Substitutions in a nanobody directed at a bacterial HNH endonuclease

The target was a bacterial HNH endonuclease: MPRTKKPLTKSQLGKKLDEAWSLAVKIRAGYKCEVCGKMDTLNSHHIVGRRNRMVRWDLRNGVCVCVKHHKFGIESFHEDPLWAKEWLEDKRWEDYAYLYMAKNQIKKWTLEDMEEQLAKLKKIIDNNLCEGYS

The starting nanobody, numbered sequentially rather than by an antibody scheme, was: QVQLQESGGGLVQAGGSLRLSCAASGTIFSRIGLGWYRQAPGKERELVASIGSRGNTAYADSVKGRFTISRDNAKNTVYLQMNSLKPEDTAVYYCAVIALSGEPPFGTQDYWGQGTQVTVSS

Backbone model:
């Protein structure tokens, strides 16, 4: 077997990281909306927006939510920021406080950093696919 | 407008205790989360303990079981009870408002106290 593979670009790794992060957020939530328990049409929401590269692929920065609690109206992360703050303080305080300091840091992601993070996310995904239930 | 004032720091022998206080003004105290951070010389500032507006707490692994954060909304004050102190706890301790971006009245501004020195001798 060949000992080398063509290395992935940062763009390719970034897409893989986005996909793995989103899936890991849903798996951690047991494939349920963390607000209401609904199991269909789930989204992985970034608490600190995805443009923040320090925390973009950090599981502490994710919430698994249904379409209603993600995008629409009262009690949605996109349209009800006061509610979102209260929910996070009530249910995810440790992550909220961590993100406060972390959001102001700058991380220059090397390819090695991205590969290490992807391996961590894939390990979480693979372990939960094998175990199945919570 | 938000002001934070720390107190309670000092010199203590290893194994001893200190209680830090952070008095807050210029905001509705019951609606804010606060944290204690520390910075030792040559190290990054780190979160030690935090408490949300609804009373939820979180701790750094290095202080779990030894430090307790609490709040008294009647006195607009957050406390850090530090027991079983170790020389590695030596640092300047800062109180800060914890609010993620876009929340009025904070916007993008961070609010920190001036810091209080804690020195733990062996």
């Amino acid at each position: 077997m060949p000992r080398t593979k063509k290395p992935l670009t940062k763009s390719q790794l970034g897409k893989k990281l986005d996909e793995a992060w989103s899936l890991a957020v849903k798996i951690r939530a047991g494939y349920k909306c963390e607000v209401c328990g609904k199991m269909d049409t789930l989204n992985s929401h970034h608490i600190v927006g995805r443009r923040n590269r320090m925390v973009r692929w950090d599981l502490r920065n994710g919430v698994c939510v249904c379409v209603k609690h993600h995008k629409f109206g009262i009690e949605s992360f996109h349209e009800d920021p006061l509610w979102a703050k209260e929910w996070l303080e009530d249910k995810r305080w440790e992550d909220y406080a961590y993100l406060y300091m972390a959001k102001n840091q700058i991380k220059k992601w090397t390819l090695e950093d991205m590969e290490e993070q992807l391996a961590k996310l894939k390990k979480i995904i693979d372990n939960n696919l094998c175990e199945g239930y919570s | 407008q938000v002001q934070l004032q720390e107190s309670g720091g000092g010199l203590v022998q290893a194994g001893g205790s200190l209680r830090l206080s952070c008095a807050a003004s210029g905001t509705i105290f019951s609606r804010i989360g606060l944290g204690w951070y520390r910075q030792a010389p040559g190290k990054e500032r780190e979160l030690v303990a935090s408490i949300g507006s609804r009373g939820n707490t979180a701790y750094a692994d290095s202080v779990k079981g030894r430090f307790t954060i609490s709040r008294d909304n009647a006195k607009n004050t957050v406390y850090l009870q530090m027991n079983s102190l170790k020389p590695e706890d030596t640092a300047v301790y800062y109180c800060a408002v914890i609010a993620l971006s876009g929340e009025p009245p904070f916007g993008t501004q961070d609010y920190w106290g001036q810091g209080t020195q804690v020195t733990v001798s062996s």

All structures described here were predicted, and every change in binding was calculated from them rather than measured.

The first variant replaced A with Y at position 58, in CDR2, and was strongly disfavored by the calculation. The alanine had rested against target E94, whereas with tyrosine the nanobody could not be placed reliably on the target. The site probably lacked room for an aromatic ring. The starting design remained the parent sequence.

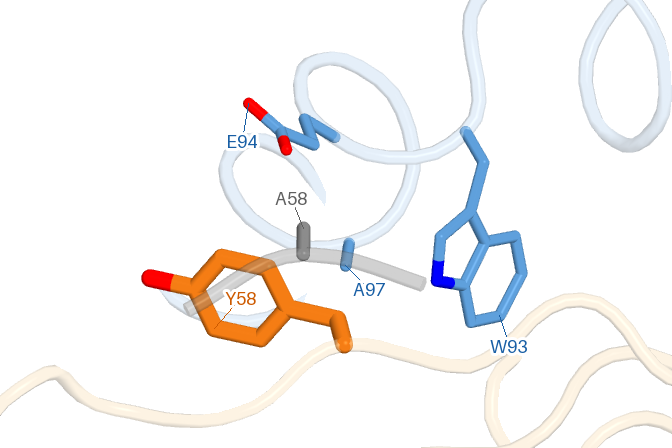
A to Y at position 58, with the old side chain in gray, the new one in orange and target W93, E94 and A97 in blue. Here and below, any dashes link polar atoms that lie close in one sampled model; the text goes by what most predictions agree on, which may be fewer bonds.

With N to S at position 56, also in CDR2, the modelled interface improved. Asparagine had hydrogen bonded to the backbone of target E89 and D90 while lying against W93. Serine kept the E89 and W93 contacts only. Elsewhere, binder R31 lost a backbone hydrogen bond to target K85, and binder R45 lost its packing against target M101. These losses did not explain the gain, but the variant became the parent sequence.

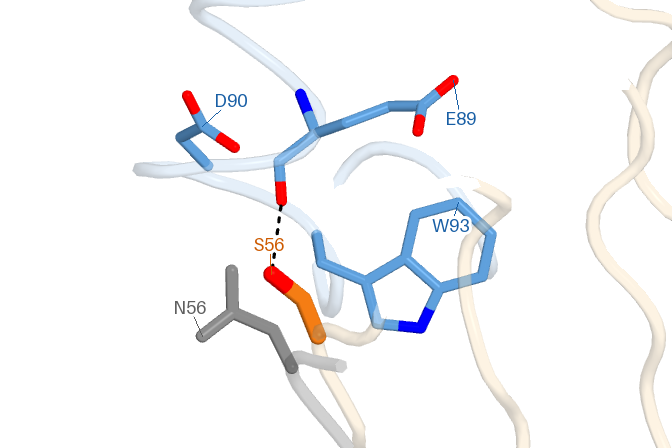
N to S at position 56, beside target E89, D90 and W93.

In CDR3, P to L at position 105 was predicted to be neutral. The proline backbone had formed a hydrogen bond with target Y96, while leucine made no persistent contact. That bond apparently contributed little in this parent sequence, which was kept.

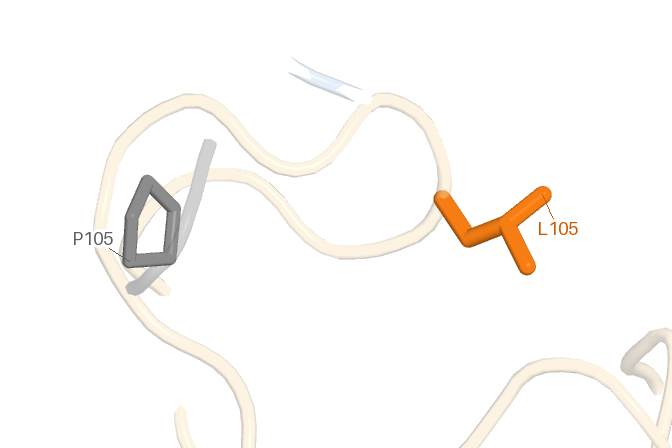
P to L at position 105, with the old binder superimposed on the new pose and no target residue near enough to show.

The modelled interface deteriorated sharply with S to Y at position 50. This CDR2 serine had both touched and hydrogen bonded to target W93. Tyrosine bonded to target E89 instead and lay against W93, Y96 and Y100, but the nanobody shifted. Although some contacts formed elsewhere, binder Y37, S56 and A58 lost interactions with target M101, E89 and E94, respectively. The ring seemed to fit only by displacing the surrounding interface, and serine was retained.

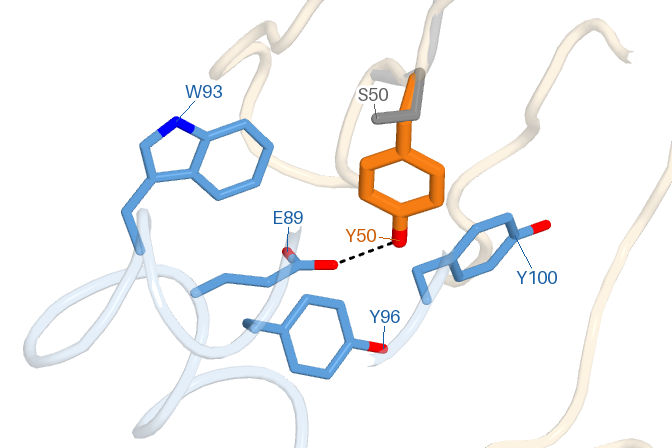
S to Y at position 50 among target E89, W93, Y96 and Y100, with the old binder overlaid on the new pose.

The substitution of S to P at position 101, in CDR3, was predicted to be beneficial. Both residues merely grazed target K85, so direct contacts offered no explanation. Proline restricts backbone rotation and may have steadied a useful loop conformation. It joined S56 in the parent sequence.

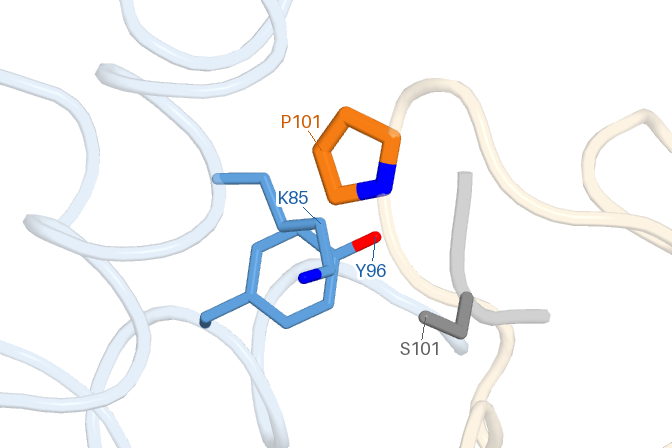
S to P at position 101 near target K85 and Y96, with the old binder overlaid on the new pose.

Changing S to G at position 50 was expected to reduce affinity greatly. Glycine made a backbone hydrogen bond to target W93 but could not supply the serine side chain's bond or packing. The pose shifted again, and new contacts, including binder Y37 against target Y100, did not compensate. Since both a larger and a smaller residue fared badly, serine probably offered the size and polarity suited to the space beside the tryptophan. It stayed in place.

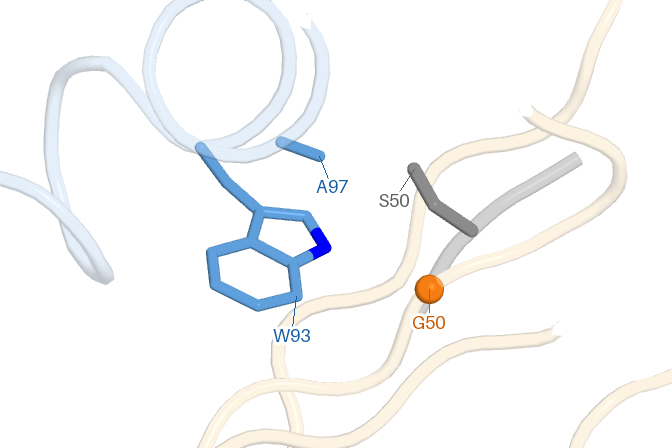
S to G at position 50, with target W93 and A97.

The calculation favored G to N at position 52, in CDR2. Glycine had scarcely reached target W93, whereas asparagine packed against both W93 and E89 and hydrogen bonded to the E89 backbone. New hydrogen bonds, each involving backbone atoms, also linked binder Y37 to target A97, binder R45 to target Q105 and binder I98 to target Y96, although binder S56 no longer packed against W93. The amide appeared to fill an empty space along the target helix while supplying a polar partner for its main chain. N52 was carried forward with S56 and P101.

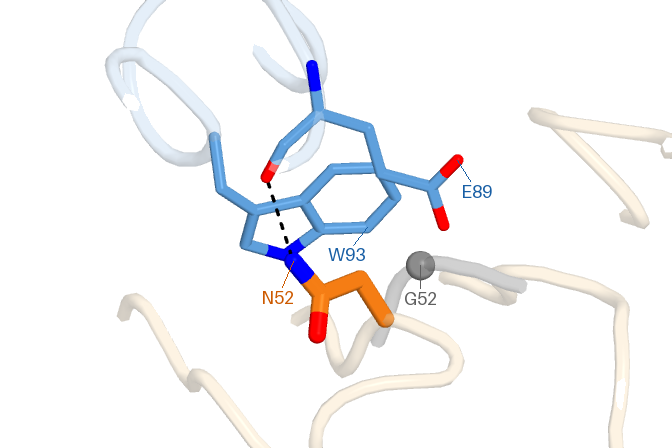
G to N at position 52, next to target E89 and W93.

S to V at position 56 left the modelled interface about as favorable as before. Serine now only brushed target W93, and the branched, nonpolar valine restored packing against the ring. With binder N52 already covering that tryptophan, further contact may have been redundant. The parent sequence was unchanged.

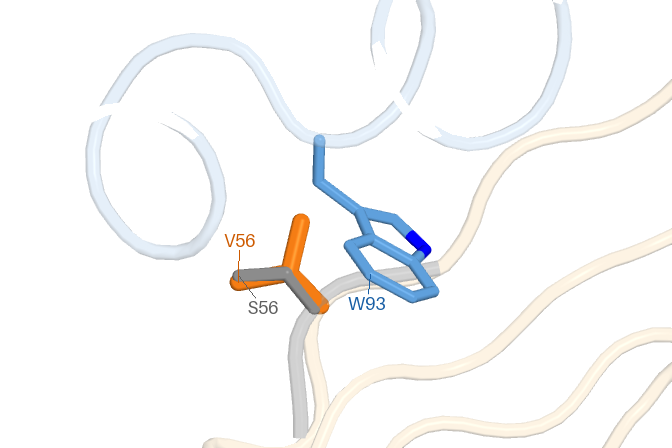
S to V at position 56, beside target W93.

The variant carrying I to F at position 51, in CDR2, was predicted to be neutral and was not adopted. Neither side chain made more than marginal contact with target W93. Nearby, binder R54 and A99 gained packing against target E89, as did binder S56 against W93, while binder N52 lost its packing and S53 its hydrogen bonds to E89. These changes may have roughly cancelled.

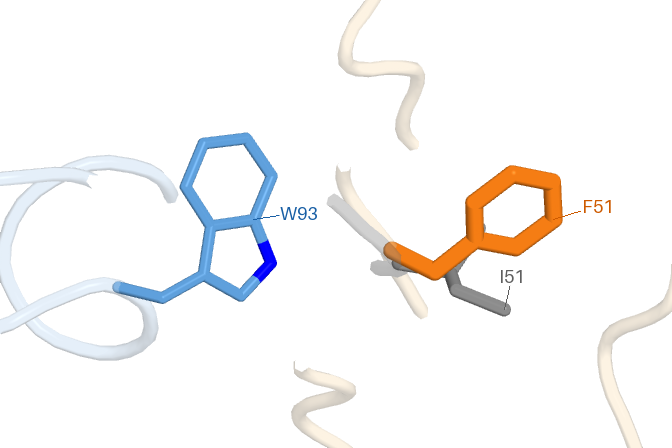
I to F at position 51, with target W93.

L to V at position 100, in CDR3, was expected to leave affinity essentially unchanged. In the starting model, this leucine had lain against target V48, Y96, L99, Y100 and K103. In the current parent sequence the loop was modelled differently, and the leucine made only a backbone hydrogen bond to target K85. Valine preserved that bond, which plausibly explained why shortening the side chain mattered little. Leucine was kept.

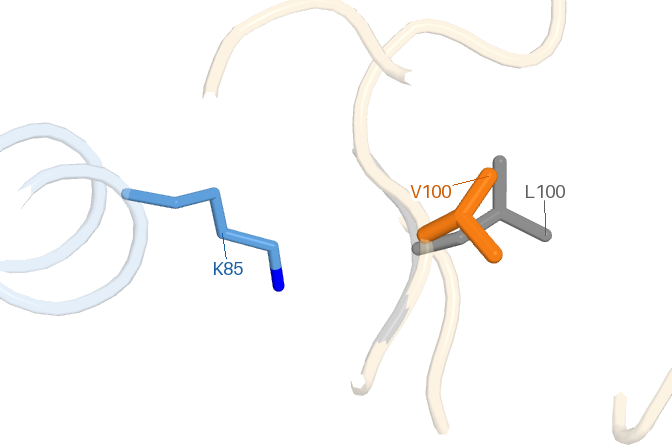
L to V at position 100, near target K85.

F to Y at position 106, in CDR3, was predicted to be deleterious. The phenylalanine occupied the largely hydrophobic patch first held by binder L100, contacting target I47, V48, Y96, L99, Y100 and K103, with a backbone hydrogen bond to Y96. Tyrosine added a bond to the Y96 backbone but lost I47 and V48. The hydrogen bonds from binder Y37 to target A97 and from binder R45 to target Q105 also disappeared. Accommodating the hydroxyl probably drew the ring away from the aliphatic side of the patch, and phenylalanine was retained.

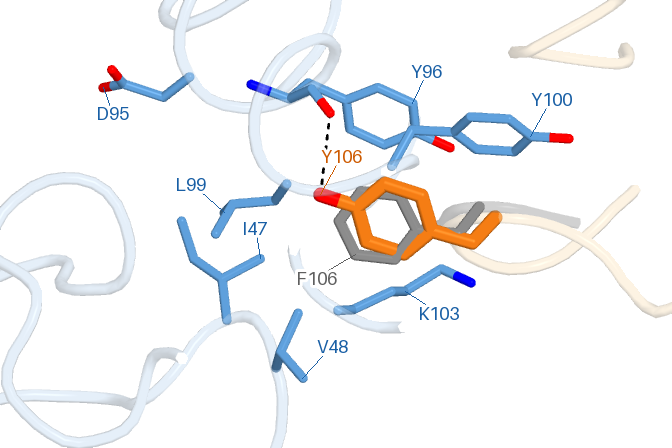
F to Y at position 106, among target I47, V48, D95, Y96, L99, Y100 and K103.

The calculation was indifferent to L to E at position 100. Glutamate made the same backbone hydrogen bond to target K85 as leucine, and its carboxylate formed no salt bridge with the lysine. Together with the valine result, this suggested that the position now contributed mainly through its backbone. The parent sequence stood.

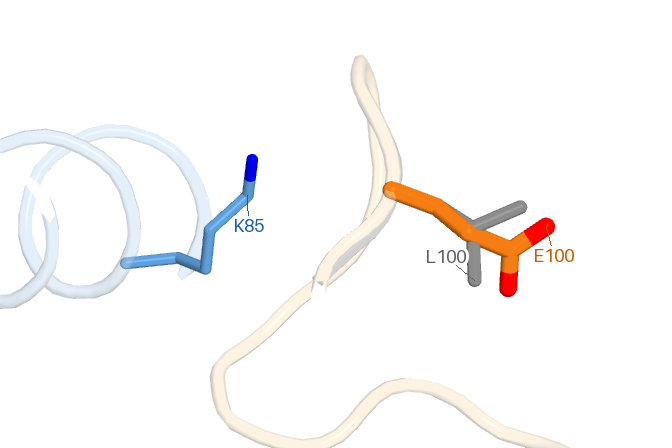
L to E at position 100, near target K85.

Reverting S to N at position 56 was predicted to be neutral, so serine stayed. Asparagine recovered its packing against target W93 and its bonds to the backbone of E89 and D90. However, among other rearrangements, binder N52 lost its packing and S53 its hydrogen bonds to target E89. The earlier advantage of serine was no longer evident after P101 and N52 had been introduced, indicating that the value of a substitution could depend on the surrounding sequence.

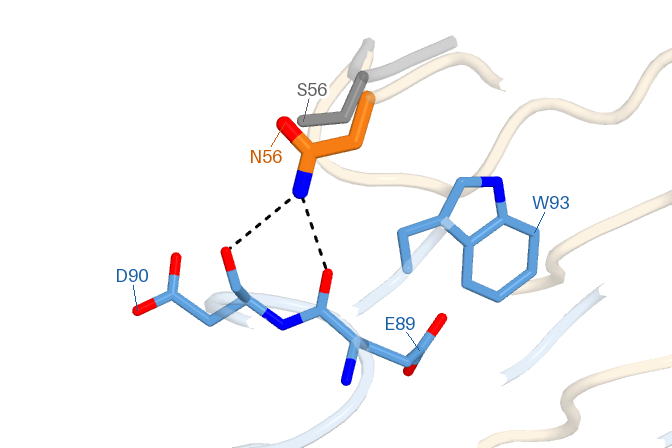
S to N at position 56, beside target E89, D90 and W93.

In CDR1, G to R at position 33 was expected to reduce affinity severely and was discarded. Glycine had sat at the edge of contact with target E89 and W93, and the arginine variant yielded no dependable binding arrangement. Although a nearby glutamate might attract arginine, there was probably no space for so long a side chain.

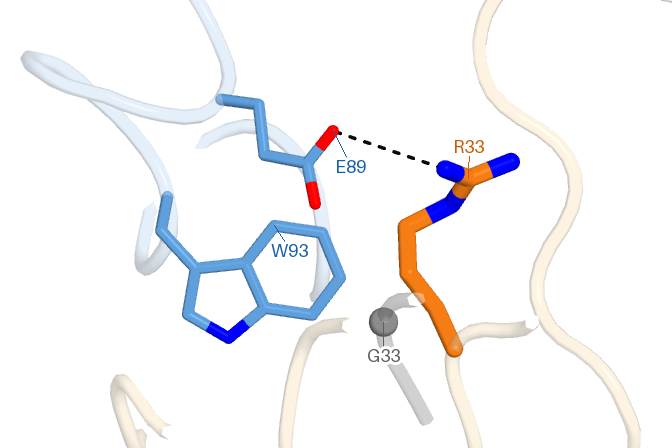
G to R at position 33, with target E89 and W93.

The modelled interface neither improved nor deteriorated appreciably with I to V at position 51. Like isoleucine, valine hardly touched target W93. Binder S56 regained packing against that ring, while binder S53 lost its backbone bond to target E89. Position 51 thus appeared to tolerate both larger and smaller hydrophobic residues, and isoleucine was kept.

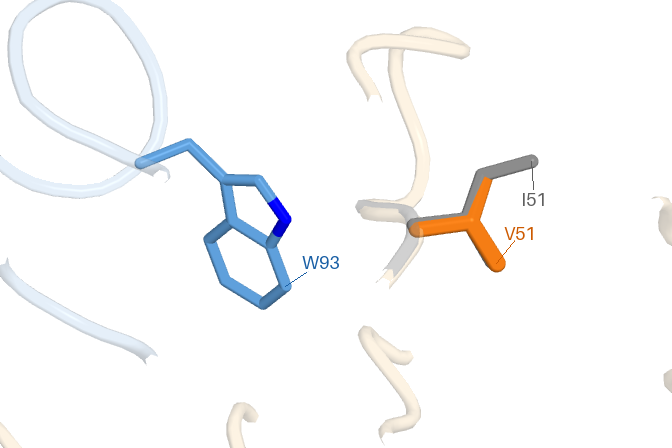
I to V at position 51, with target W93.

P to G at position 105 was strongly disfavored by the calculation. In this parent sequence, the proline nestled against target P81, A84, K85 and L88, whereas glycine held no lasting contact. Binder L100 gained contacts with target Y96 and L99, and binder R45, S53 and I98 lost backbone hydrogen bonds. Glycine probably both removed a packing surface and loosened the loop. The neutral leucine substitution had been made in an earlier parent sequence, in which the proline lacked this packing. Proline was retained.

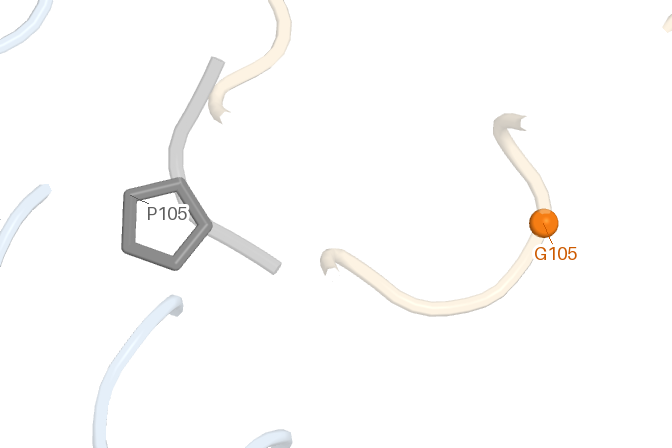
P to G at position 105, with the old binder superimposed on the new pose and no target residue near enough to show.

The best design combined N to S at position 56, S to P at position 101 and G to N at position 52. Its interface was predicted with confidence and was greatly favored over that of the starting nanobody. Its sequence was: QVQLQESGGGLVQAGGSLRLSCAASGTIFSRIGLGWYRQAPGKERELVASINSRGSTAYADSVKGRFTISRDNAKNTVYLQMNSLKPEDTAVYYCAVIALPGEPPFGTQDYWGQGTQVTVSS

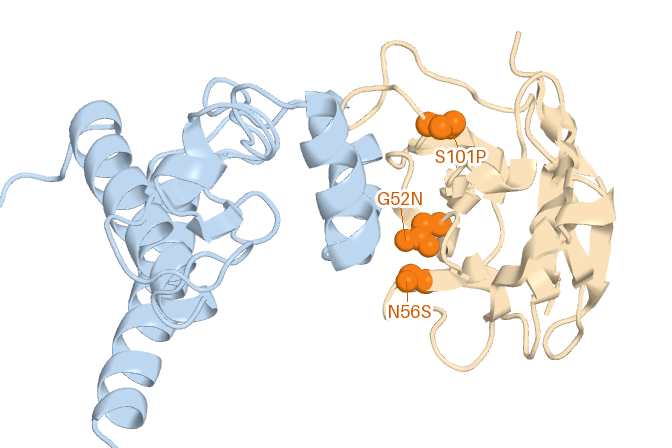
The final complex, with the target in pale blue, the binder in pale orange and the side chains that differ from the start as orange spheres.

Overall, the predictions favored a binder that covered the helical target surface from P81 to K103, with compact polar CDR2 residues around target E89 and W93. Binder S50 and N52 supplied close packing and hydrogen bonds there, S53 also bonded to E89, and R54 formed salt bridges with target E86, E89 and D90. In CDR3, nonpolar side chains were preferred: phenylalanine at 106 for the patch reaching target I47 and V48, and proline at 105 against target P81, A84, K85 and L88. Proline at 101 was favored despite little contact. Binder I98 and A99 lay against target W93 and Y96, and framework Y37, R45 and W112 surrounded target M101, although these positions, like 53 and 54, were never varied.

Binder positions 51, 56 and 100 tolerated the alternatives tried in the best design. The predictions argued against bulky residues at 33, 50 and 58, glycine at 50 or 105, and an added hydroxyl on the ring at 106.